Researcher: How does a binder suit a site where acidic side chains, arginines, small nonpolar patches and exposed backbone lie close together? The target is an SH3 domain-containing protein from Streptomyces, possibly just one domain of it, and the binder is a nanobody.

Target: MVTFGIVSAMGAAATTAGAAAADRAGVWAVEGHSFTIRAAASTSSAKLTTIGDSRAKVACTHTPCVRNDNGGSYTCWHGGPSDNDWLKVVWGNRSGWVAAACVEGGRI

Starting nanobody: QVQLQESGGGLVQAGGSLRLSCATSTHAIGKYKMAWFRQAPGKEREFVAVLRAYSGRTDYANSVKNRFTISRDNAKNTVYLQMNSLKPEDTAVYYCAATRDYYATSRPSDYDNWGQGTQVTVSS

Predicted complex (target, then binder):
């Protein structure tokens, strides 16, 4: 796994030729739903924030995203998917975790 | 690593239908972003359809939208491409691709698991 260690300062709306235009893994809300960034890979850990706008992109700490396949169990929403795998994302100056099945992912 | 095996290709008349299958070696097919690509002679491999991990949301190339449907059967660990209203332009080798990487999109280089391909030929 390659560690990049930073969230690019360049916004996705800008098509500048800088390093931030390079491939970066990220996640966003499933349309019609929200997801929570947590302090650890568990629903019992502190909520850092909840994001419901699918246009709000959150970068993973690494590309490809760091995964914890043995985290706390979760259910995304009523009738939604359940699993125990988590992705490590950037939140402010730090990192957080999101339930993998509760987000969309791709290049941001 | 996941192994992928396409089947269901063949010769079909324009306007006809064909269903491709992609058998996978994983019991956790829902954790994979699954895609179909195709390659016509002398052309680059091009995106056809993607089924996102977990949610199962789909997206399609404009040239196939409303004619092709990607789907999966988690119990059979299989992904399908239903192709309706086929045109001669759809003639190509069709490839199934898979990845767990969240940056993967419509570029072939974004996928790290590939099948061997199945030929689809649409006659006029």

Modeller: It has to match charge and shape locally. All the structures and binding effects discussed here are computed, not measured. Numbering runs sequentially along each chain, without an antibody scheme.

Researcher: In CDR2, Ser55 hydrogen-bonds to target Glu104. What does S55T do?

Modeller: Predicted binding is essentially unchanged. Threonine gives up the hydrogen bond and rests against target Val30, apparently an even trade. The starting design remains the running best, since only improvements carry forward.

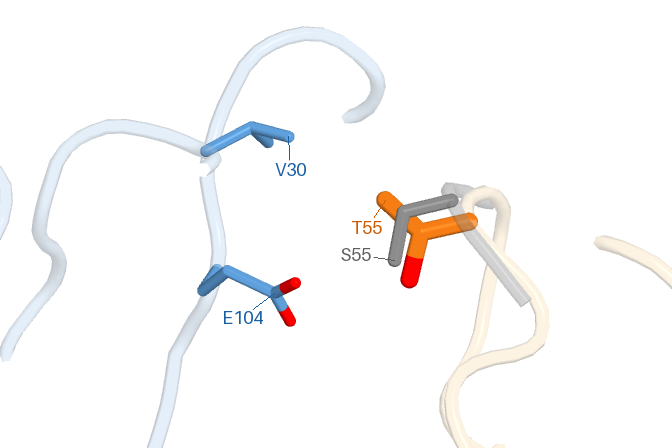
S55T beside target Val30 and Glu104, with the old side chain gray, the new one orange and target residues blue. Here and below, any dashes link polar atoms that lie close in one sampled model; the description keeps to bonds found in a majority of the models.

Researcher: Asp110 in CDR3 forms a salt bridge with target Arg107. How does D110W fare?

Modeller: It underperforms in silico. The tryptophan cannot be placed reliably, but losing the charge pair is a plausible cause.

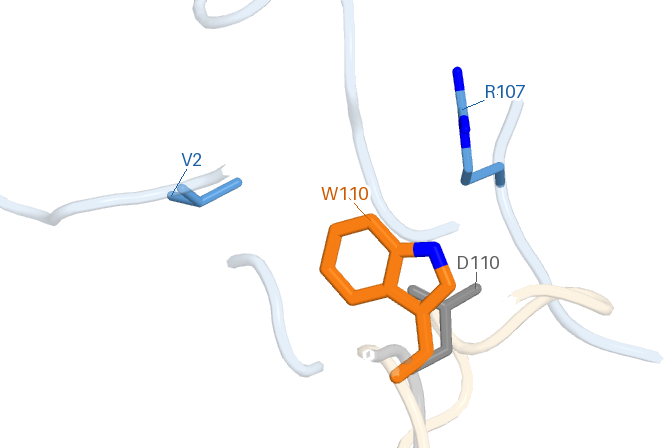
D110W with target Val2 and Arg107.

Researcher: And D110Y, replacing the same bridging aspartate?

Modeller: Predicted binding is greatly reduced. Tyrosine's position is also uncertain. Neither aromatic ring seems able to stand in for a carboxylate beside the target's arginine.

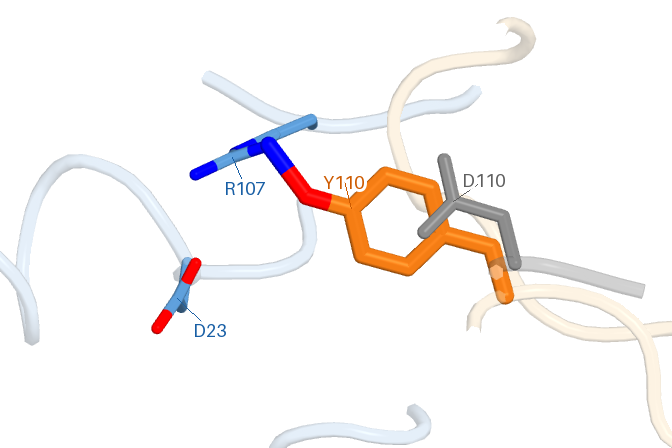
D110Y with target Asp23 and Arg107.

Researcher: Tyr54 in CDR2 hydrogen-bonds to target Asp85 and lies against target Ala100 and Ala101. What about Y54I?

Modeller: The modelled interaction gets weaker. Where isoleucine settles is unclear, but it has neither a hydroxyl for the acid nor a flat ring for the alanines, which may explain the loss.

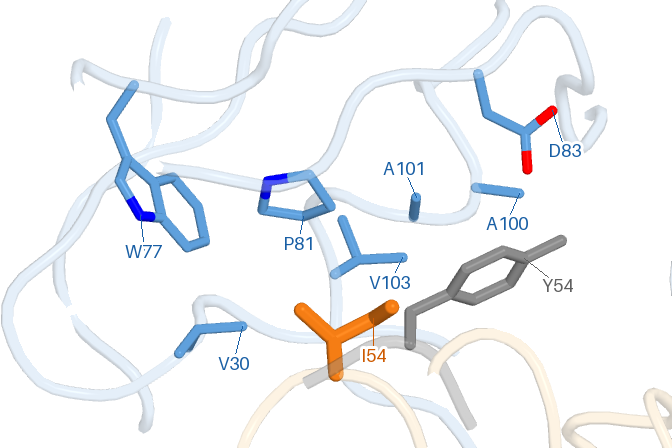
Y54I with target residues including Asp83, Ala100 and Ala101.

Researcher: The next trial pairs G30R with Y103G. Gly30 in CDR1 has no lasting contact, while Tyr103 in CDR3 touches target Arg24, Ala25, Thr63 and Arg107.

Modeller: Predicted binding is improved, and both edits enter the running best. Binder Arg30 forms a salt bridge with target Asp83, and the backbone of binder Gly103 hydrogen-bonds to target Arg107. Binder Tyr54 gains a hydrogen bond to target Asp83 and binder Arg100 leans on target Arg67, while binder Thr105 loses its hydrogen bond to target Arg107. Added charge or reduced bulk could be responsible; this trial cannot separate them.

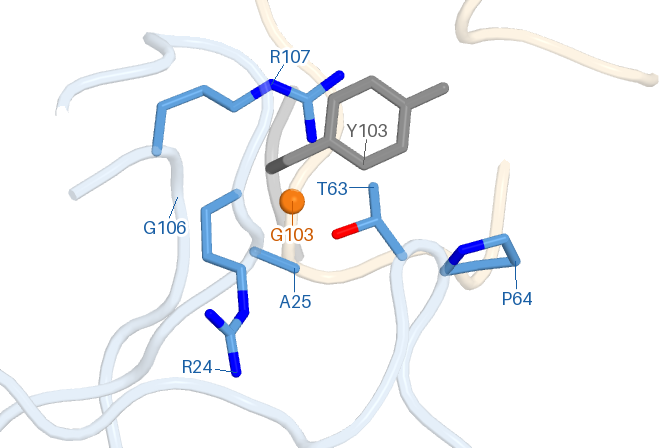
Y103G with target residues including Arg24, Ala25, Thr63 and Arg107.

Researcher: Tyr102 in CDR3 sits among target Leu87, Ala100, Glu104 and Gly105, hydrogen-bonding to the target backbone at Ala100 and Gly106. What follows from Y102K?

Modeller: It underperforms the running best in silico. Lysine keeps those hydrogen bonds and adds one to the backbone of target Val103, but packs only against target Leu87. Binder Ser55 also loses its bond to target Glu104. A slender chain probably fills this space less well than a ring.

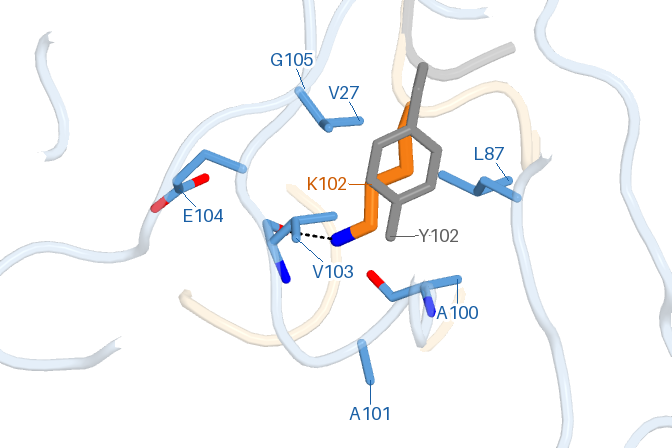
Y102K with target residues including Leu87, Ala100 and Val103.

Researcher: What does R30H do to the binder, given that arginine's salt bridge with target Asp83?

Modeller: Predicted binding stays about level, so arginine is retained. Histidine only grazes the aspartate, suggesting that this bridge contributes little.

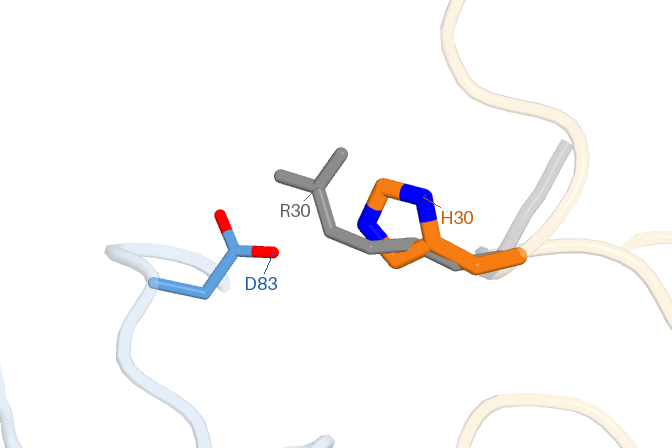
R30H with target Asp83.

Researcher: Thr105 in CDR3 rests against target Arg107. What happens with T105E?

Modeller: The modelled interaction gets much stronger, making this the running best. Glutamate forms a salt bridge with target Arg107, hydrogen-bonds to its backbone, and lies along it and target Gly106. Binder Tyr102 also gains contact with target Val103. Glutamate seems to have both the charge and the reach for this strand.

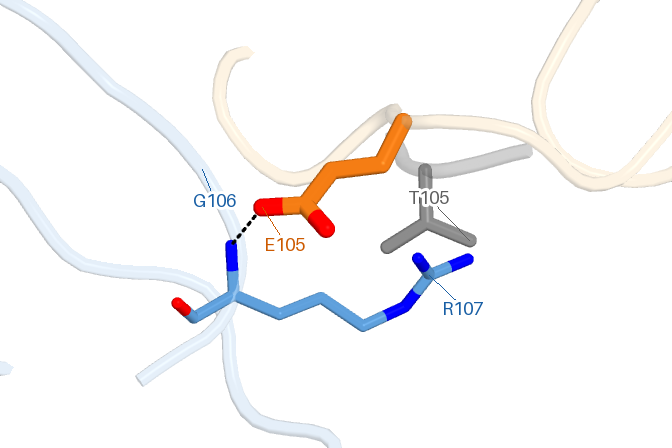
T105E with target Gly106 and Arg107.

Researcher: Now take Y102D with G103Q. Binder Tyr102 contacts target Leu87, Ala100 and Val103 through Gly106, while binder Gly103 just brushes target Ala25, Gly106 and Arg107.

Modeller: Predicted binding is sharply reduced. Aspartate pairs with target Arg67 and touches target Cys65 and Leu87, while glutamine meets target Ala25, Thr63 and Pro64. Most of the ring's contacts vanish, and binder Tyr54 and Glu105 lose contacts too. The new salt bridge apparently cannot compensate, though either edit could be at fault.

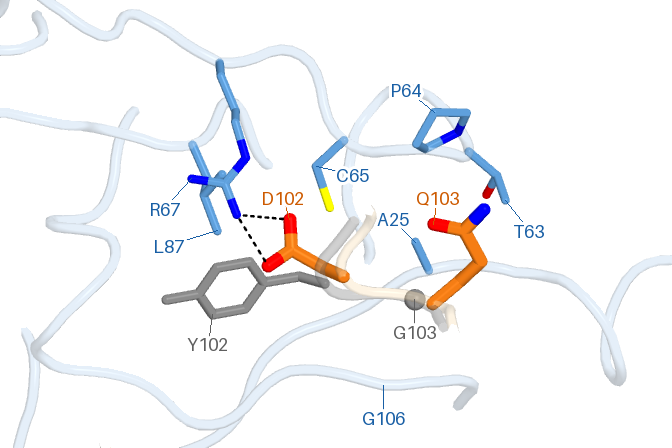
Y102D and G103Q with target residues including Ala25, Thr63, Arg67 and Leu87.

Researcher: What about G103T alone, at that lightly touching glycine?

Modeller: It underperforms badly in silico. Threonine contacts target Ala25 and Arg107, but binder Tyr102 loses its packing against target Ala100 and Val103, and binder Arg100 loses a backbone hydrogen bond to target Arg67. A side chain here may shift the surrounding loop.

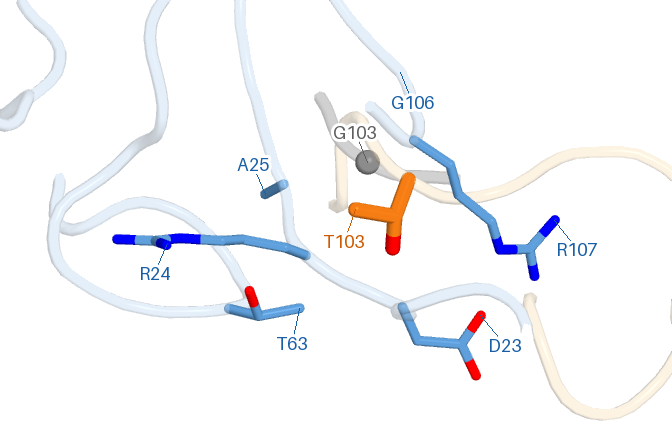
G103T with target residues including Ala25 and Arg107.

Researcher: Next come Y54R and R107I together. Binder Tyr54 hydrogen-bonds to target Asp83 and Asp85 and covers target Ala100 and Ala101. The binder's own Arg107, in CDR3, pairs with target Asp23 but sits near the like-charged target Arg107.

Modeller: The modelled interaction gets much weaker. The new arginine bridges to target Asp83 and Asp85 but no longer covers target Ala100, and isoleucine finds no stable partner. Losing the ring, the bridge to target Asp23, or both may outweigh any relief from repulsion.

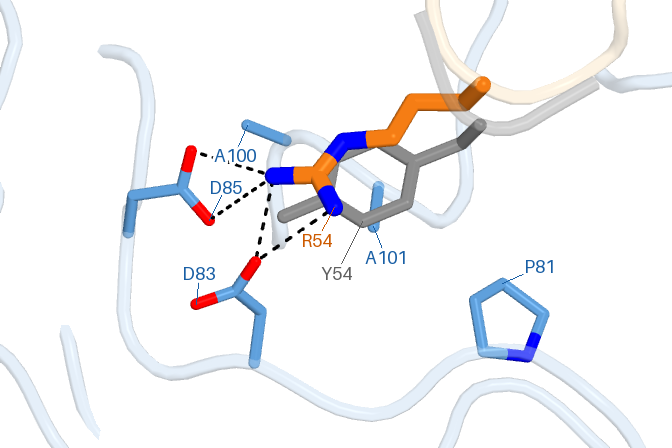
Y54R with target residues including Asp83, Asp85 and Ala101.

Researcher: And D101T with S106T? In CDR3, Asp101 lies against target Pro64, and Ser106 skims target Arg107.

Modeller: Predicted binding is greatly reduced. Binder Thr101 still meets the proline, while binder Thr106 makes no lasting contact. Binder Tyr102 trades its contacts with target Ala100 for target Cys65, and binder Arg100 stops packing against target Arg67. The branched threonines may distort the loop, but their separate effects are unknown.

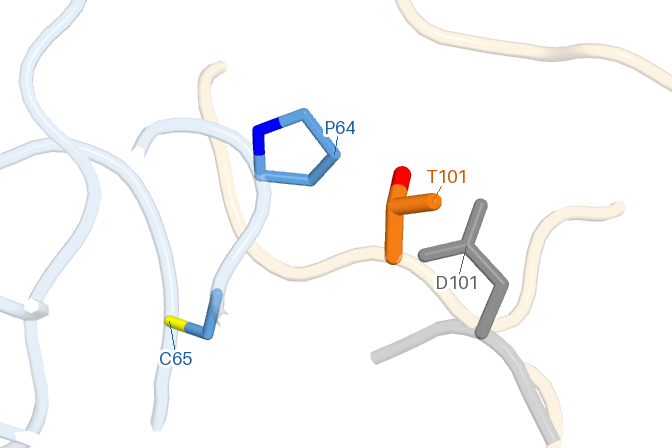
D101T with target Pro64 and Cys65.

Researcher: Binder Glu105 touches target Gly106 and holds target Arg107 by side chain and backbone. What does E105Y do?

Modeller: It falls far below the running best in silico. Tyrosine makes no sustained contact, and binder Tyr102 loses packing against target Ala100, Val103 and Glu104. A new salt bridge from binder Asp101 to target Arg67 seems a poor substitute for the glutamate's hold.

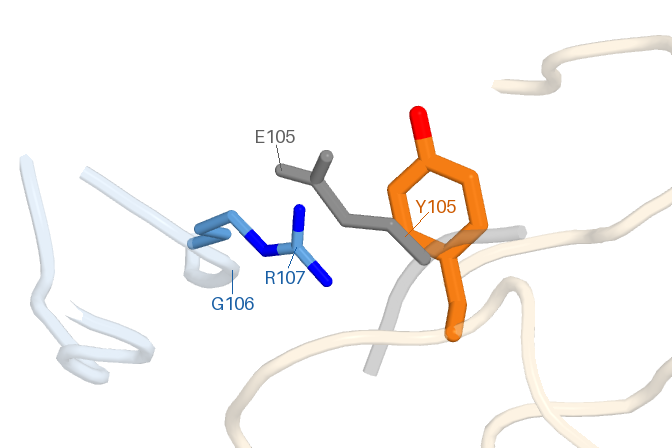
E105Y with target Gly106 and Arg107.

Researcher: Back in CDR1, where Arg30 pairs with target Asp83, how does R30K fare?

Modeller: There is no appreciable change in predicted binding. Lysine makes the same salt bridge at what looks like a tolerant position, and the running best keeps arginine.

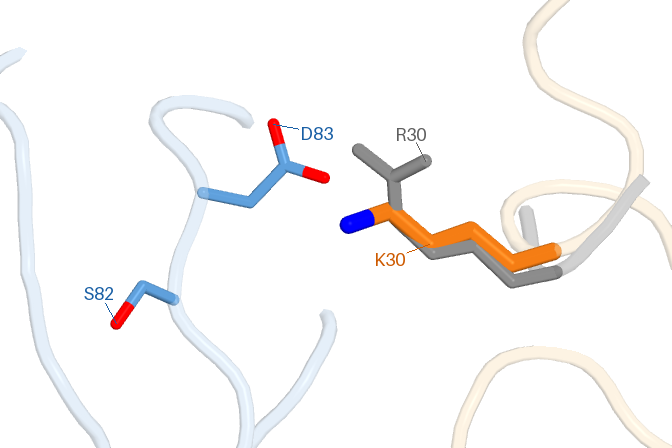
R30K with target Ser82 and Asp83.

Researcher: Its binder neighbour Lys31 also pairs with target Asp83. What about K31R?

Modeller: Predicted binding is about the same, so lysine stays. Arginine bridges to target Asp83 and Asp85 and hydrogen-bonds to target Asn84 and the backbone of target Asp69, while binder Glu105 loses touch with target Gly106. The contacts do not readily explain why this richer network brings no gain.

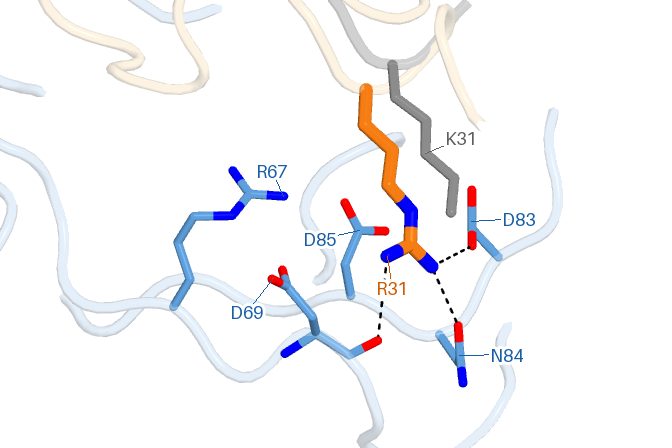
K31R with target residues including Asp69, Asp83, Asn84 and Asp85.

Researcher: Consider G103F with E105G. Binder Gly103 brushes target Ala25, Gly106 and Arg107, and binder Glu105 bridges to that arginine.

Modeller: The pair underperforms by a wide margin in silico. Phenylalanine spreads over target Asp23 through Ala25, Thr63 and Arg107, and binder Arg52 gains a bridge to target Glu104. However, the glutamate's contacts disappear, and binder Tyr102 loses packing against target Ala100 and Val103. Both added bulk and lost charge could contribute.

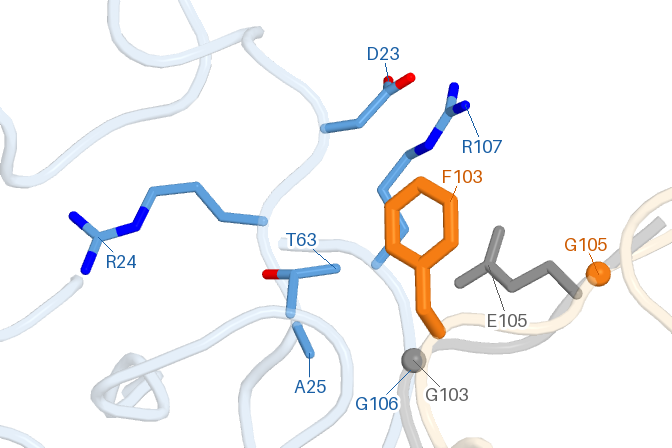
G103F and E105G with target residues including Ala25, Thr63 and Arg107.

Researcher: And E105F alone, replacing that partner of target Arg107?

Modeller: The modelled interaction is far weaker. Phenylalanine fails to engage the target, and binder Tyr102 loses contact with target Val103. As with tyrosine, the missing carboxylate is the likely reason.

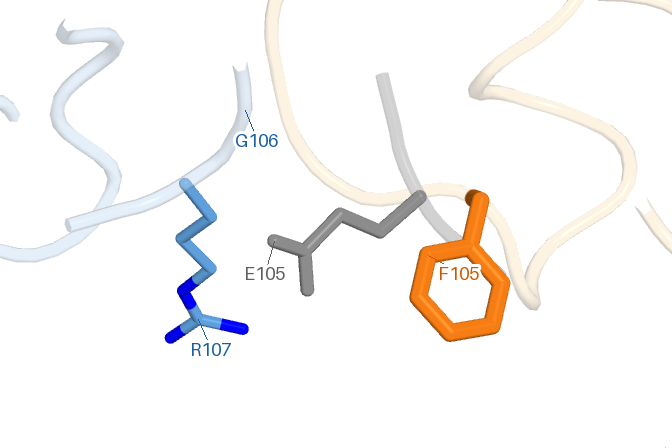
E105F with target Gly106 and Arg107.

Researcher: G103Y puts the original tyrosine where glycine skims target Ala25, Gly106 and Arg107. What happens?

Modeller: Predicted binding is strongly reduced. Tyrosine makes broad contact and hydrogen-bonds to target Arg107, yet binder Tyr102 loses packing against target Ala100 and Val103, as does binder Glu105 against target Gly106. Glycine probably lets these neighbours settle. That suggests Y103G helped in the earlier pair, although binder Glu105 was absent then.

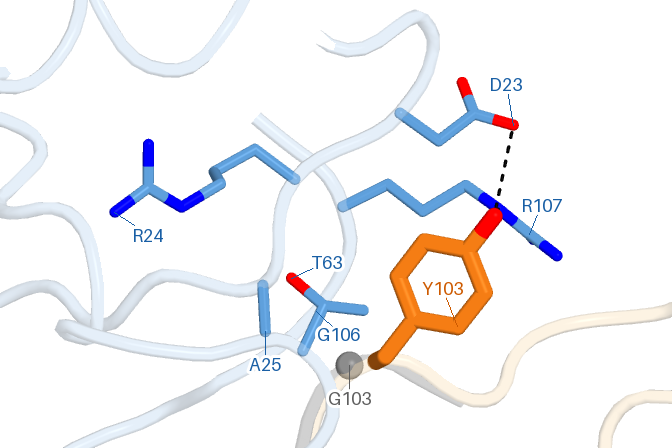
G103Y with target residues including Arg24, Ala25, Thr63 and Arg107.

Researcher: Arg52 in CDR2 makes only glancing contact with target Glu104 and Gly105. What does R52Y do?

Modeller: It outperforms the running best in silico and is carried forward. Tyrosine lies against target Glu104, and binder Ser55 and Arg57 now press against that residue too. The ring may help CDR2 fit around the glutamate better than a flexible arginine does.

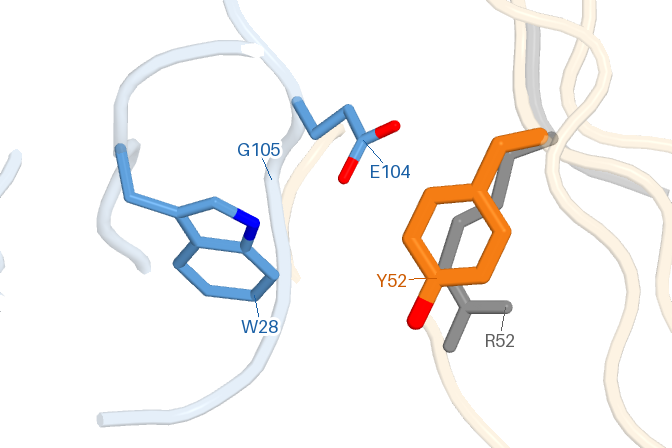
R52Y with target Trp28, Glu104 and Gly105.

Researcher: Which design is best overall?

Modeller: The one carrying G30R, R52Y, Y103G and T105E. Its predicted binding is greatly improved over the start, and its interface is modelled with confidence.

Final nanobody: QVQLQESGGGLVQAGGSLRLSCATSTHAIRKYKMAWFRQAPGKEREFVAVLYAYSGRTDYANSVKNRFTISRDNAKNTVYLQMNSLKPEDTAVYYCAATRDYGAESRPSDYDNWGQGTQVTVSS

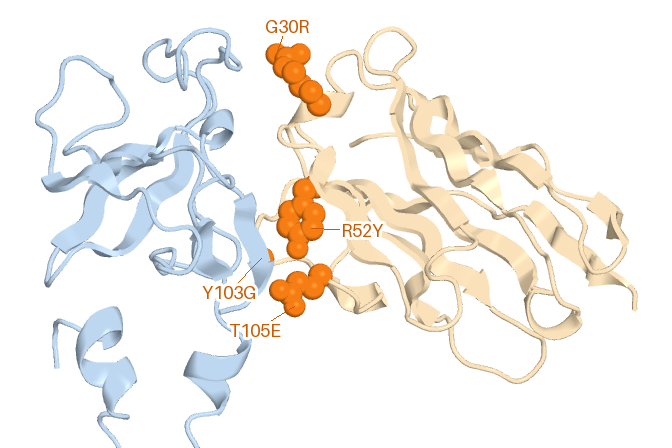
The whole final complex, with the target pale blue, the binder pale orange and side chains that differ from the start as orange spheres.

Researcher: So what does this target want from a binder?

Modeller: The predictions favor a CDR3 fitted along the target strand from Glu104 to Arg107. On the binder, that means Tyr102 for ring packing and backbone hydrogen bonds, glycine at 103, and the acids Glu105 and Asp110 facing target Arg107. In CDR2, they favor Tyr52 against target Glu104 and Tyr54 spanning the target's aspartates and alanines. Positive charges in CDR1 complement target Asp83, though binder positions 30 and 31, like 55, tolerate the alternatives tried on their own.

They argue against aromatics at binder positions 105 and 110, added bulk at 103, and replacing Tyr54 or Tyr102. Binder Asp101, Ser106 and Arg107 are prudent to keep, though the evidence comes only from paired edits. Extra contacts at one position are a poor guide when they come at the expense of its neighbours.